The target is dephospho-CoA kinase from Thermoactinomycetaceae.

Target sequence: MIIGLTGGIATGKSTVSKMFQERGAKIIDADQIARLVVEPETEGLQQVVAAFGEGVLDSQGRLNRKALADIIFHNPNARQRLNTILHPLIRTEMKRQTAEFQRENVEAVIIWDVPLLFESGLTQLVEKVIVVYIPESLQIMRLMERDQLSEREAKARLGAQLSIEEKKKMADFVIDNSQPVLHTERQVDQLWNYLALKNG

Starting nanobody (VHH), numbered sequentially along the chain: EVQLVESGGGLVQAGESLRLSCAASGSISNVSKMGWYRQPPGKQREGVAAIYSWGNTAYAESVKGRFAISKANAKNTVYLQMNSLRPEDTAVYYCKVVPNGIDYWGQGTQVTVSS

Folding the sequences together gives this model.
């Protein structure tokens, strides 16, 4: 079965992903794949260079992520062009890794760990969606502490995505990570037993 | 709401073939996963084959090379071609679809393979 796992900024999605992995879930990490598809000598890097020029390369022919970020930071058209290049490559690799796990076990529980699952339009490729949830006020507090941000800066980062409350409404399952880790782990145990024992 | 109707089960001899069909009441073109499961006599239900919206397929080890899953979106139908049937393949076969995060199951069709 293919399960989408997502959350919002500072919701603790990585903690929940690890809890599922420890129980036997196969994790496919979209952020890791996004880096993989633009490694040196990849088709992805060639397409990024063709679109944005060789100025996005470092002296060793690797993607200079800062140079690319500077190009797209205030340019919505450039961000969209980059996403049009990267999204198909990321989806193809996620499907390839999924096929590897399925060849080993048709009943494998495979988690697509995708921070921007809804925003990237990937929900139609998964069977069910898990949202790691905390209240927005707690997201702001945790982001301010983690990244040393003002409240204004933290709110601006949250505003760049769908709200966590909107994501919660669209979820098939919600893991509440607003309380101590043992409470989160009990929810993961209950959901894992449901997913692993219900024939996918 | 989706309704599923399985057909094509029956009694066959070992080595023969059957083709199961699962007709859906609605469009299956956007369904992320469709699958066949079976429940052998006195055993738990087990996964047999799956097909995903992008065409990827997966099979239980016990049926690899003998069974093939396919779909016809225009007919809203999922198929299971079962070749070289064995007595161990005797089970009630169920189809499942997951259109919007909700599991829909068929009523099942009996397959009995005599030696």
């Amino acid at each position: 079965m293919i399960i989408g796992l997502t959350g919002g900024i500072a919701t603790g999605k990585s903690t929940v992903s690890k809890m599922f992995q420890e129980r036997g879930a196969k994790i496919i990490d979209a952020d890791q794949i996004a880096r993989l598809v633009v490694e040196p000598e990849t088709e992805g890097l060639q397409q990024v260079v063709a679109a944005f020029g060789e100025g996005v390369l470092d002296s060793q022919g690797r993607l200079n992520r800062k140079a690319l970020a500077d190009i797209i930071f205030h340019n919505p058209n450039a961000r969209q062009r980059l996403n049009t290049i990267l999204h198909p490559l990321i989806r193809t690799e996620m499907k390839r890794q999924t096929a590897e796990f399925q060849r080993e076990n048709v009943e494998a529980v495979i988690i697509w760990d995708v921070p921007l699952l809804f925003e990237s339009g990937l929900t139609q490729l998964v069977e069910k969606v898990i949202v790691v949830y905390i209240p927005e006020s707690l997201q702001i507090m945790r982001l301010m502490e983690r990244d040393q941000l003002s409240e204004r800066e933290a709110k601006a980062r949250l505003g760049a995505q769908l709200s966590i409350e909107e994501k919660k409404k669209m979820a098939d399952f919600v893991i509440d990570n607003s309380q101590p880790v043992l409470h989160t782990e009990r929810q993961v145990d209950q959901l894992w037993n449901y997913l692993a024992l219900k024939n996918g | 709401e989706v309704q599923l109707v399985e057909s094509g089960g029956g009694l066959v001899q070992a080595g023969e073939s059957l083709r199961l069909s699962c007709a859906a009441s609605g469009s299956i073109s956007n369904v992320s996963k469709m699958g066949w499961y079976r429940q052998p006599p006195g055993k738990q239900r087990e996964g047999v084959a799956a097909i995903y919206s992008w065409g990827n397929t997966a099979y239980a080890e016990s049926v690899k090379g003998r069974f093939a899953i396919s779909k016809a979106n225009a007919k809203n139908t999922v198929y299971l071609q079962m070749n070289s049937l064995r007595p161990e393949d005797t089970a009630v076969y169920y189809c499942k679809v997951v259109p919007n995060g909700i599991d829909y199951w068929g009523q099942g069709t009996q397959v009995t393979v005599s030696s």

All structures and effects described here were predicted by computation, and none was measured experimentally.

## Trial 1: Y52F

The CDR2 mutation Y52F was predicted to impair binding severely. The binder's Tyr52 had rested against the target's Ile2 and Gln102 and hydrogen-bonded to Gln102. With phenylalanine, the complex could not be modelled reliably. Phenylalanine keeps the ring but lacks the hydroxyl, which suggested that this site needed a polar group. The starting design remained the running best.

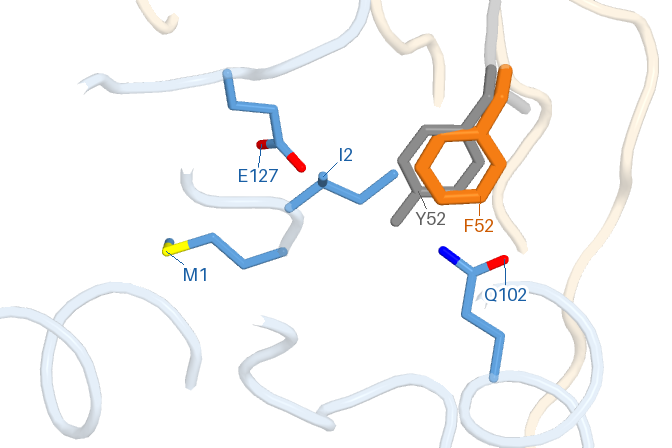
Y52F beside the target's Ile2 and Gln102, with the old side chain in gray, the new one in orange and target residues in blue. Only one of the repeated predictions is pictured each time, with dashes for its possible hydrogen bonds; a bond that most other predictions lack is treated as absent in the text.

## Trial 2: Y52H

With Y52H, predicted affinity was higher, and the variant became the running best. Histidine kept the contact with the target's Ile2 and the hydrogen bond to Gln102, though it no longer lay against that glutamine. Elsewhere, the binder's Asn30 gained contact with the target's Gln124, while the binder's Ala58 lost contact with the target's Val106. The smaller polar ring may have supplied the hydrogen bond with an easier fit.

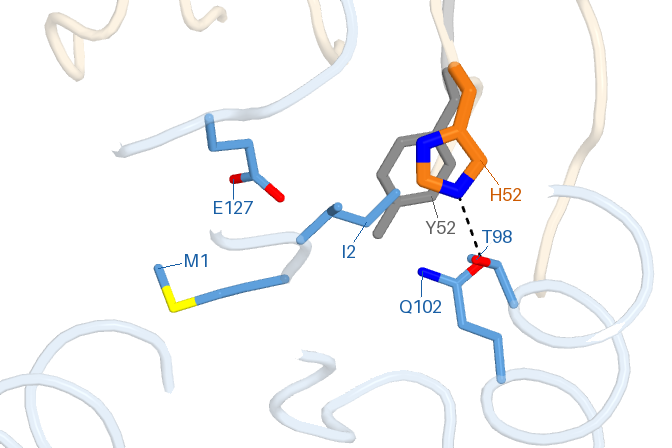
Y52H with the target's Ile2, Thr98 and Gln102.

## Trial 3: N56T and G101P

Together, N56T in CDR2 and G101P in CDR3 had a strongly negative predicted effect and were discarded. The binder's Asn56 had only grazed the target's Lys95 and Ala99, whereas Gly101 had hydrogen-bonded through its backbone to the target's Lys128. No dependable structure emerged. Proline restricts the backbone and lacks an amide hydrogen, making it a plausible cause, but the mutations were not separated.

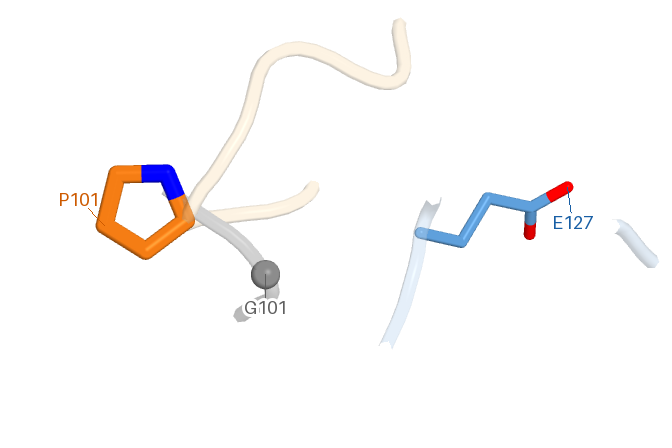
G101P near the target's Glu127.

## Trial 4: D103K

The CDR3 variant D103K was predicted to bind far more weakly and was rejected. The binder's Asp103 had formed a salt bridge with the target's Lys128. The variant's position on the target was uncertain, but reversing the charge would be expected to turn that attraction into repulsion.

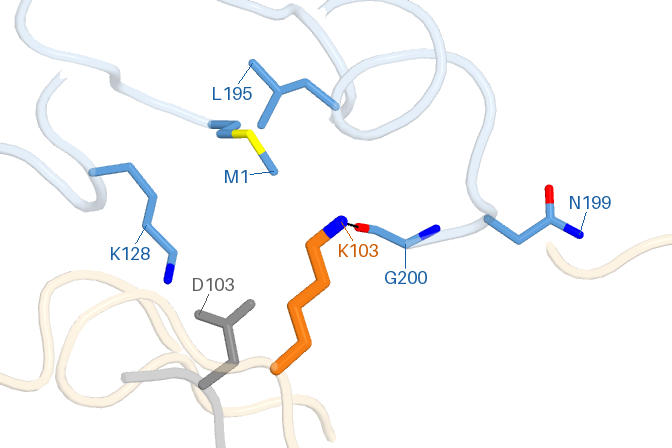
D103K with the target's Lys128 and Asn199.

## Trial 5: N30Q and G101Y

Combining N30Q in CDR1 with G101Y gave much lower predicted affinity, so neither was kept. The binder's Asn30 had touched the target's Gln124, and Gly101 had made its backbone bond to the target's Lys128. The new complex was unresolved. A bulky tyrosine might have obstructed the close backbone approach, although the longer glutamine could also have contributed.

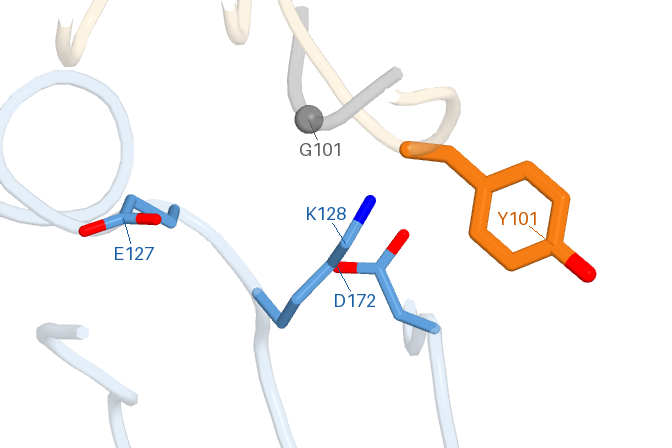
G101Y with the target's Glu127, Lys128 and Asp172.

## Trial 6: S32F and N56G

The pairing of S32F in CDR1 with N56G was predicted to impair binding greatly and was dropped. The binder's Ser32 had hydrogen-bonded to the backbone of the target's Val126 and touched Glu127, while Asn56 was only loosely engaged. No trustworthy arrangement was found. Phenylalanine may have been too large so near the target's backbone, or glycine may have loosened CDR2.

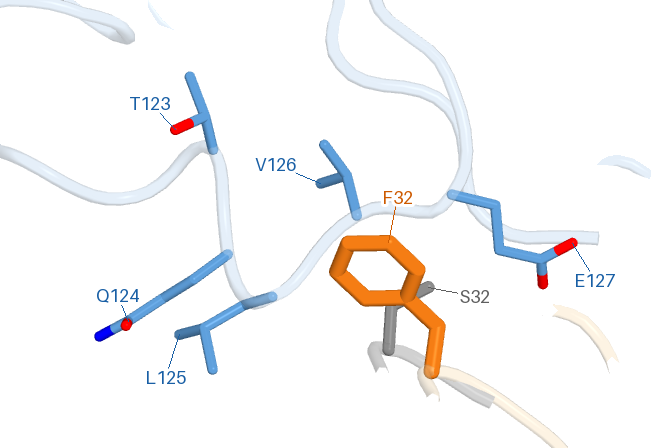
S32F with the target's Leu125, Val126 and Glu127.

## Trial 7: S53E

For S53E in CDR2, the predicted effect was strongly negative, and the running best stood. The binder's Ser53 had merely brushed the target's Gln124 and Leu125, and the variant could not be placed with confidence. Such light contacts did not explain so large a loss.

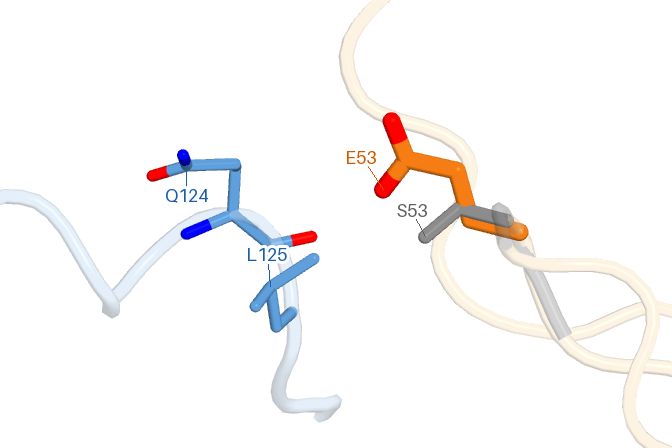
S53E beside the target's Gln124 and Leu125.

## Trial 8: S32G and V98I

A variant with S32G and the CDR3 mutation V98I was predicted to bind much more weakly and was set aside. The binder's Ser32 and Val98 had both touched the target's Glu127, with Ser32 also bonding to the backbone of Val126. The variant yielded no reliable complex. Removing one side chain and enlarging the other may have spoiled the fit around Glu127, but neither could be blamed alone.

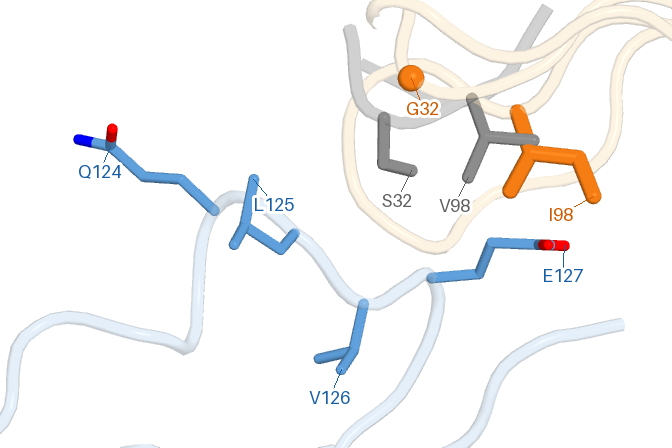
S32G and V98I with the target's Val126 and Glu127.

## Trial 9: D103S

Predicted affinity was far lower with D103S, which was not retained. Neutral serine could not reproduce the salt bridge to the target's Lys128, and the binding geometry became uncertain. Since serine introduced no repulsion, the result suggested that the aspartate's attraction was itself valuable.

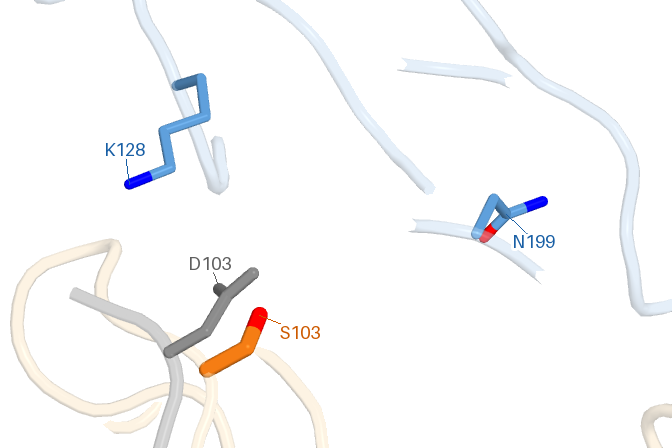
D103S with the target's Lys128 and Asn199.

## Trial 10: S53G

The mutation S53G was predicted to impair binding sharply and was rejected. Serine's faint contacts with the target's Gln124 and Leu125 again offered little explanation, and no credible complex was obtained. With both a larger and a smaller residue disfavored, the binder's Ser53 may have helped to shape CDR2.

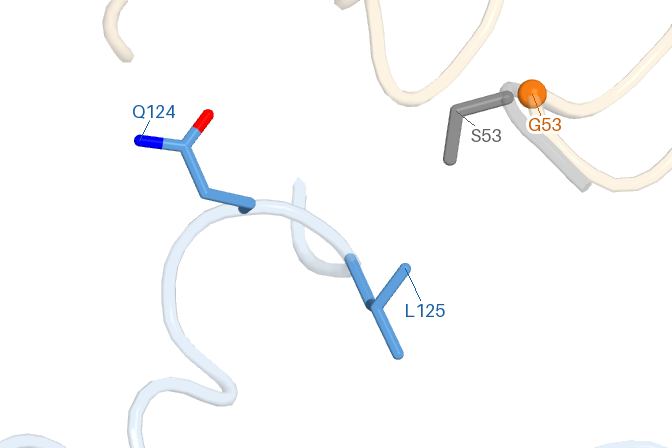
S53G beside the target's Gln124 and Leu125.

## Trial 11: D103E

With D103E, the nanobody was predicted to bind far more weakly, leaving the running best unchanged. Glutamate kept the negative charge that had paired with the target's Lys128, yet the complex could not be modelled with confidence. Charge alone appeared insufficient, perhaps because the extra methylene misplaced the carboxylate.

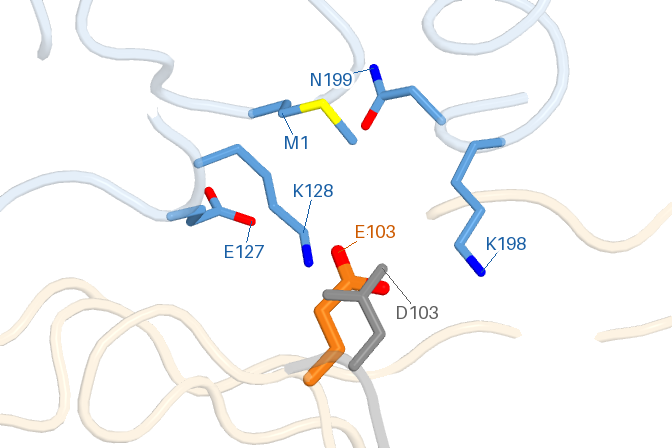
D103E with the target's Lys128, Lys198 and Asn199.

## Trial 12: N56Q

The predicted effect of N56Q was positive, and it joined Y52H in the running best. The binder's Asn56 had scarcely reached the target's Lys95 and Ala99. Glutamine hydrogen-bonded to the backbone of Lys95 and settled against Ala99. Its extra methylene probably carried the same amide group far enough to engage this helix.

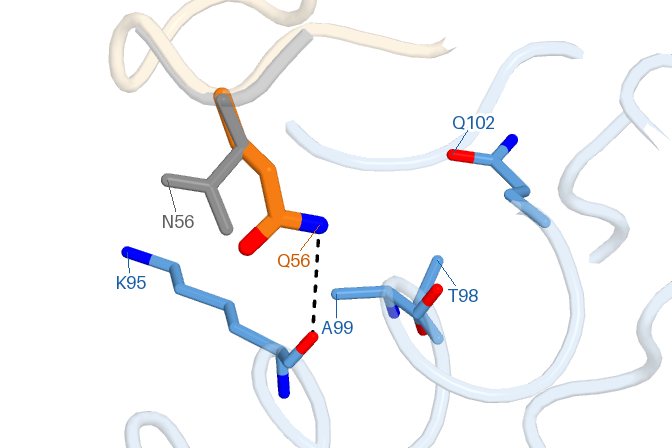
N56Q with the target's Lys95, Ala99 and Gln102.

## Trial 13: S32A and G55D

Together, S32A and the CDR2 mutation G55D were predicted to improve binding, and both entered the running best. The binder's Ala32 gave up serine's hydrogen bond to the backbone of the target's Val126 but nestled against Leu125 and Val126, a reasonable setting for a methyl group. Binder position 55 made no lasting target contact before or after, and the framework's Tyr37 lost contact with the target's Gly200. The serine hydroxyl appeared dispensable, but the gain could not be assigned to either mutation.

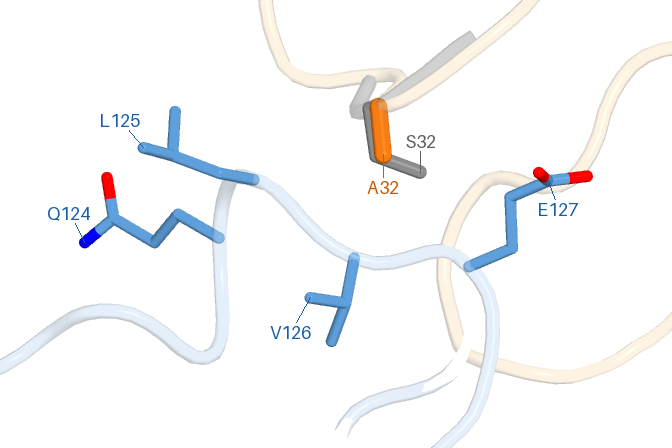
S32A with the target's Leu125, Val126 and Glu127.

## Trial 14: A32H

Predicted affinity was much lower with A32H, and alanine was retained. In place of alanine's contacts with the target's Leu125 and Val126, histidine touched Gln124, Val126 and Glu127 and hydrogen-bonded to the backbones of Gln124 and Val126. However, the salt bridge between the binder's Asp103 and the target's Lys128 disappeared. The larger ring may have shifted the binder, gaining local contacts at the expense of a more valuable one.

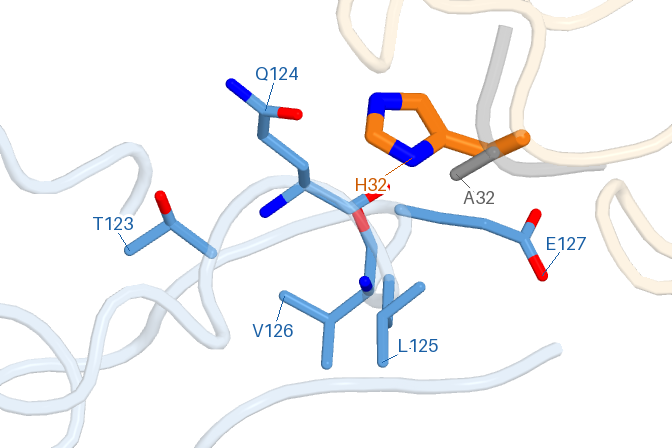
A32H with the target's Gln124, Leu125, Val126 and Glu127.

## Trial 15: K33D and I102M

The combination of K33D in CDR1 and I102M in CDR3 had a strongly negative predicted effect and was discarded. The binder's Lys33 had lain against the target's Glu127 in a salt bridge, whereas Ile102 had only skimmed the target's Lys128. The variant had no well-defined placement. Repulsion between aspartate and Glu127 was the likelier cause, although K33D was not tested alone.

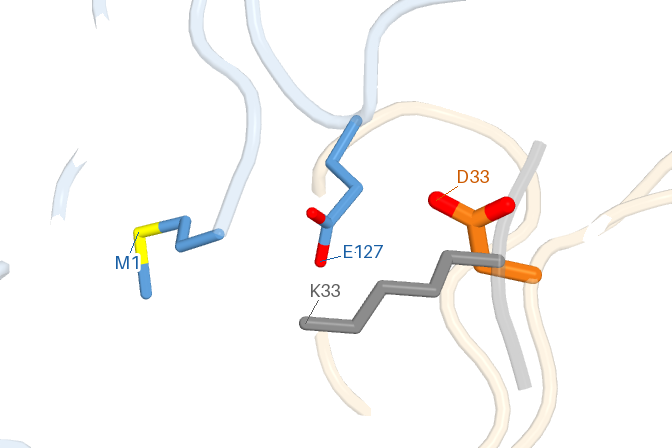
K33D laid onto the earlier design's pose, with the target's Met1 and Glu127.

## Trial 16: W54I and D103A

The variant carrying W54I in CDR2 and D103A was predicted to bind far more weakly and was not kept. The binder's Trp54 had fitted against the target's Ile2, Lys95, Trp112 and Leu125, a largely nonpolar patch that isoleucine would cover less fully. Alanine also removed the charge that paired with the target's Lys128. No reliable structure resulted, and because other replacements of Asp103 had been damaging alone, the cost of W54I remained unknown.

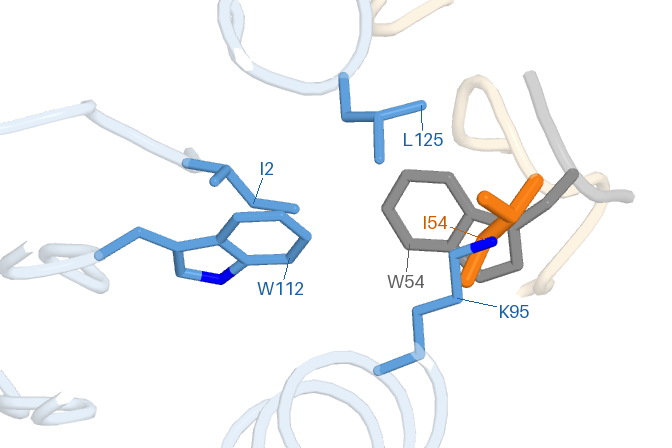
W54I laid onto the earlier design's pose, with the target's Ile2, Lys95, Trp112 and Leu125.

## Trial 17: G101T

On its own, G101T was predicted to impair binding greatly, so glycine stayed. Threonine preserved the backbone hydrogen bond to the target's Lys128 but lost glycine's backbone-to-backbone bond with Glu127. The binder's Ala32 also moved its contact from the target's Leu125 to Glu127. A side chain here probably hindered the close approach of the backbones, consistent with the earlier proline and tyrosine variants.

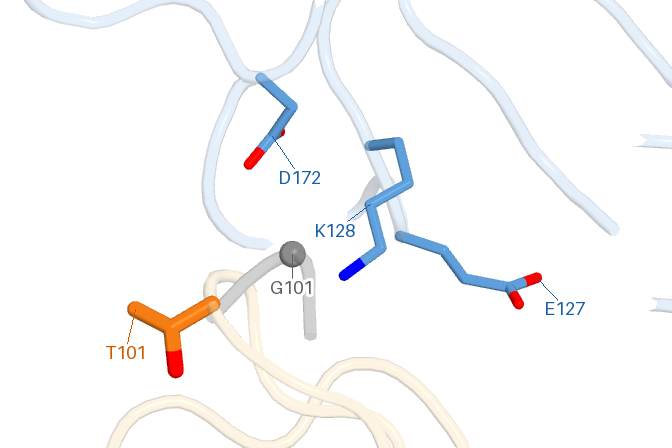
G101T with the target's Glu127, Lys128 and Asp172.

## Trial 18: H52Y

With the reversion H52Y, predicted affinity was lower, and histidine was retained. Tyrosine kept the contact with the target's Ile2 and the hydrogen bond to Gln102, and again lay against Gln102. The binder's Gln56 exchanged its bond to the backbone of the target's Lys95 for one to Gln102. The larger ring may have altered how CDR2 met the helix.

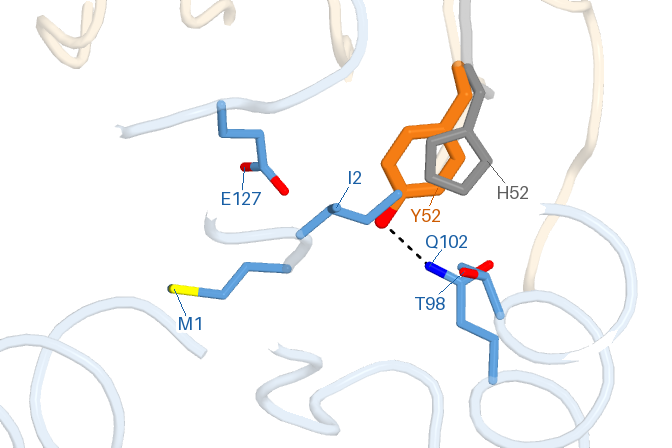
H52Y with the target's Ile2, Thr98 and Gln102.

## The final design

The best design overall came from trial 13 and carried S32A, Y52H, G55D and N56Q. Its interface was modelled with confidence, and it was predicted to bind much more tightly than the starting nanobody.

Final sequence: EVQLVESGGGLVQAGESLRLSCAASGSISNVAKMGWYRQPPGKQREGVAAIHSWDQTAYAESVKGRFAISKANAKNTVYLQMNSLRPEDTAVYYCKVVPNGIDYWGQGTQVTVSS

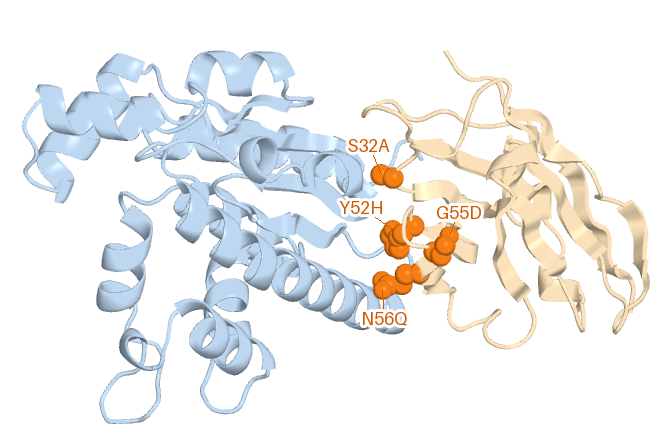
The final complex, with the target in pale blue, the binder in pale orange and side chains that differ from the start as orange spheres.

## What the target wants from a binder

Around the target's Glu127 and Lys128, the predictions favored complementary charges and a close backbone approach. The binder's Asp103 paired with Lys128, and even glutamate was a poor substitute. Gly101 allowed backbone hydrogen bonding to both residues. Lys33 and Val98 met Glu127, although each was changed only alongside another mutation. Binder position 32 suited a small side chain, alanine or serine, beside the target's Leu125 and Val126.

In CDR2, the predictions favored a polar ring at position 52, preferably histidine, to touch the target's Ile2 and bond to Gln102. Glutamine at 56 reached the backbone of the target's Lys95, Trp54 covered the nonpolar patch, and Ser53 was best left alone. The framework's Arg45, Gly47 and Lys64 hydrogen-bonded to the target's Asn199, Glu107 and Arg103, respectively, but were never varied.

The predictions argued against reversed charges, bulk at binder position 32, a side chain at 101, a nonpolar ring at 52, and new contacts gained at the cost of the salt bridge to the target's Lys128.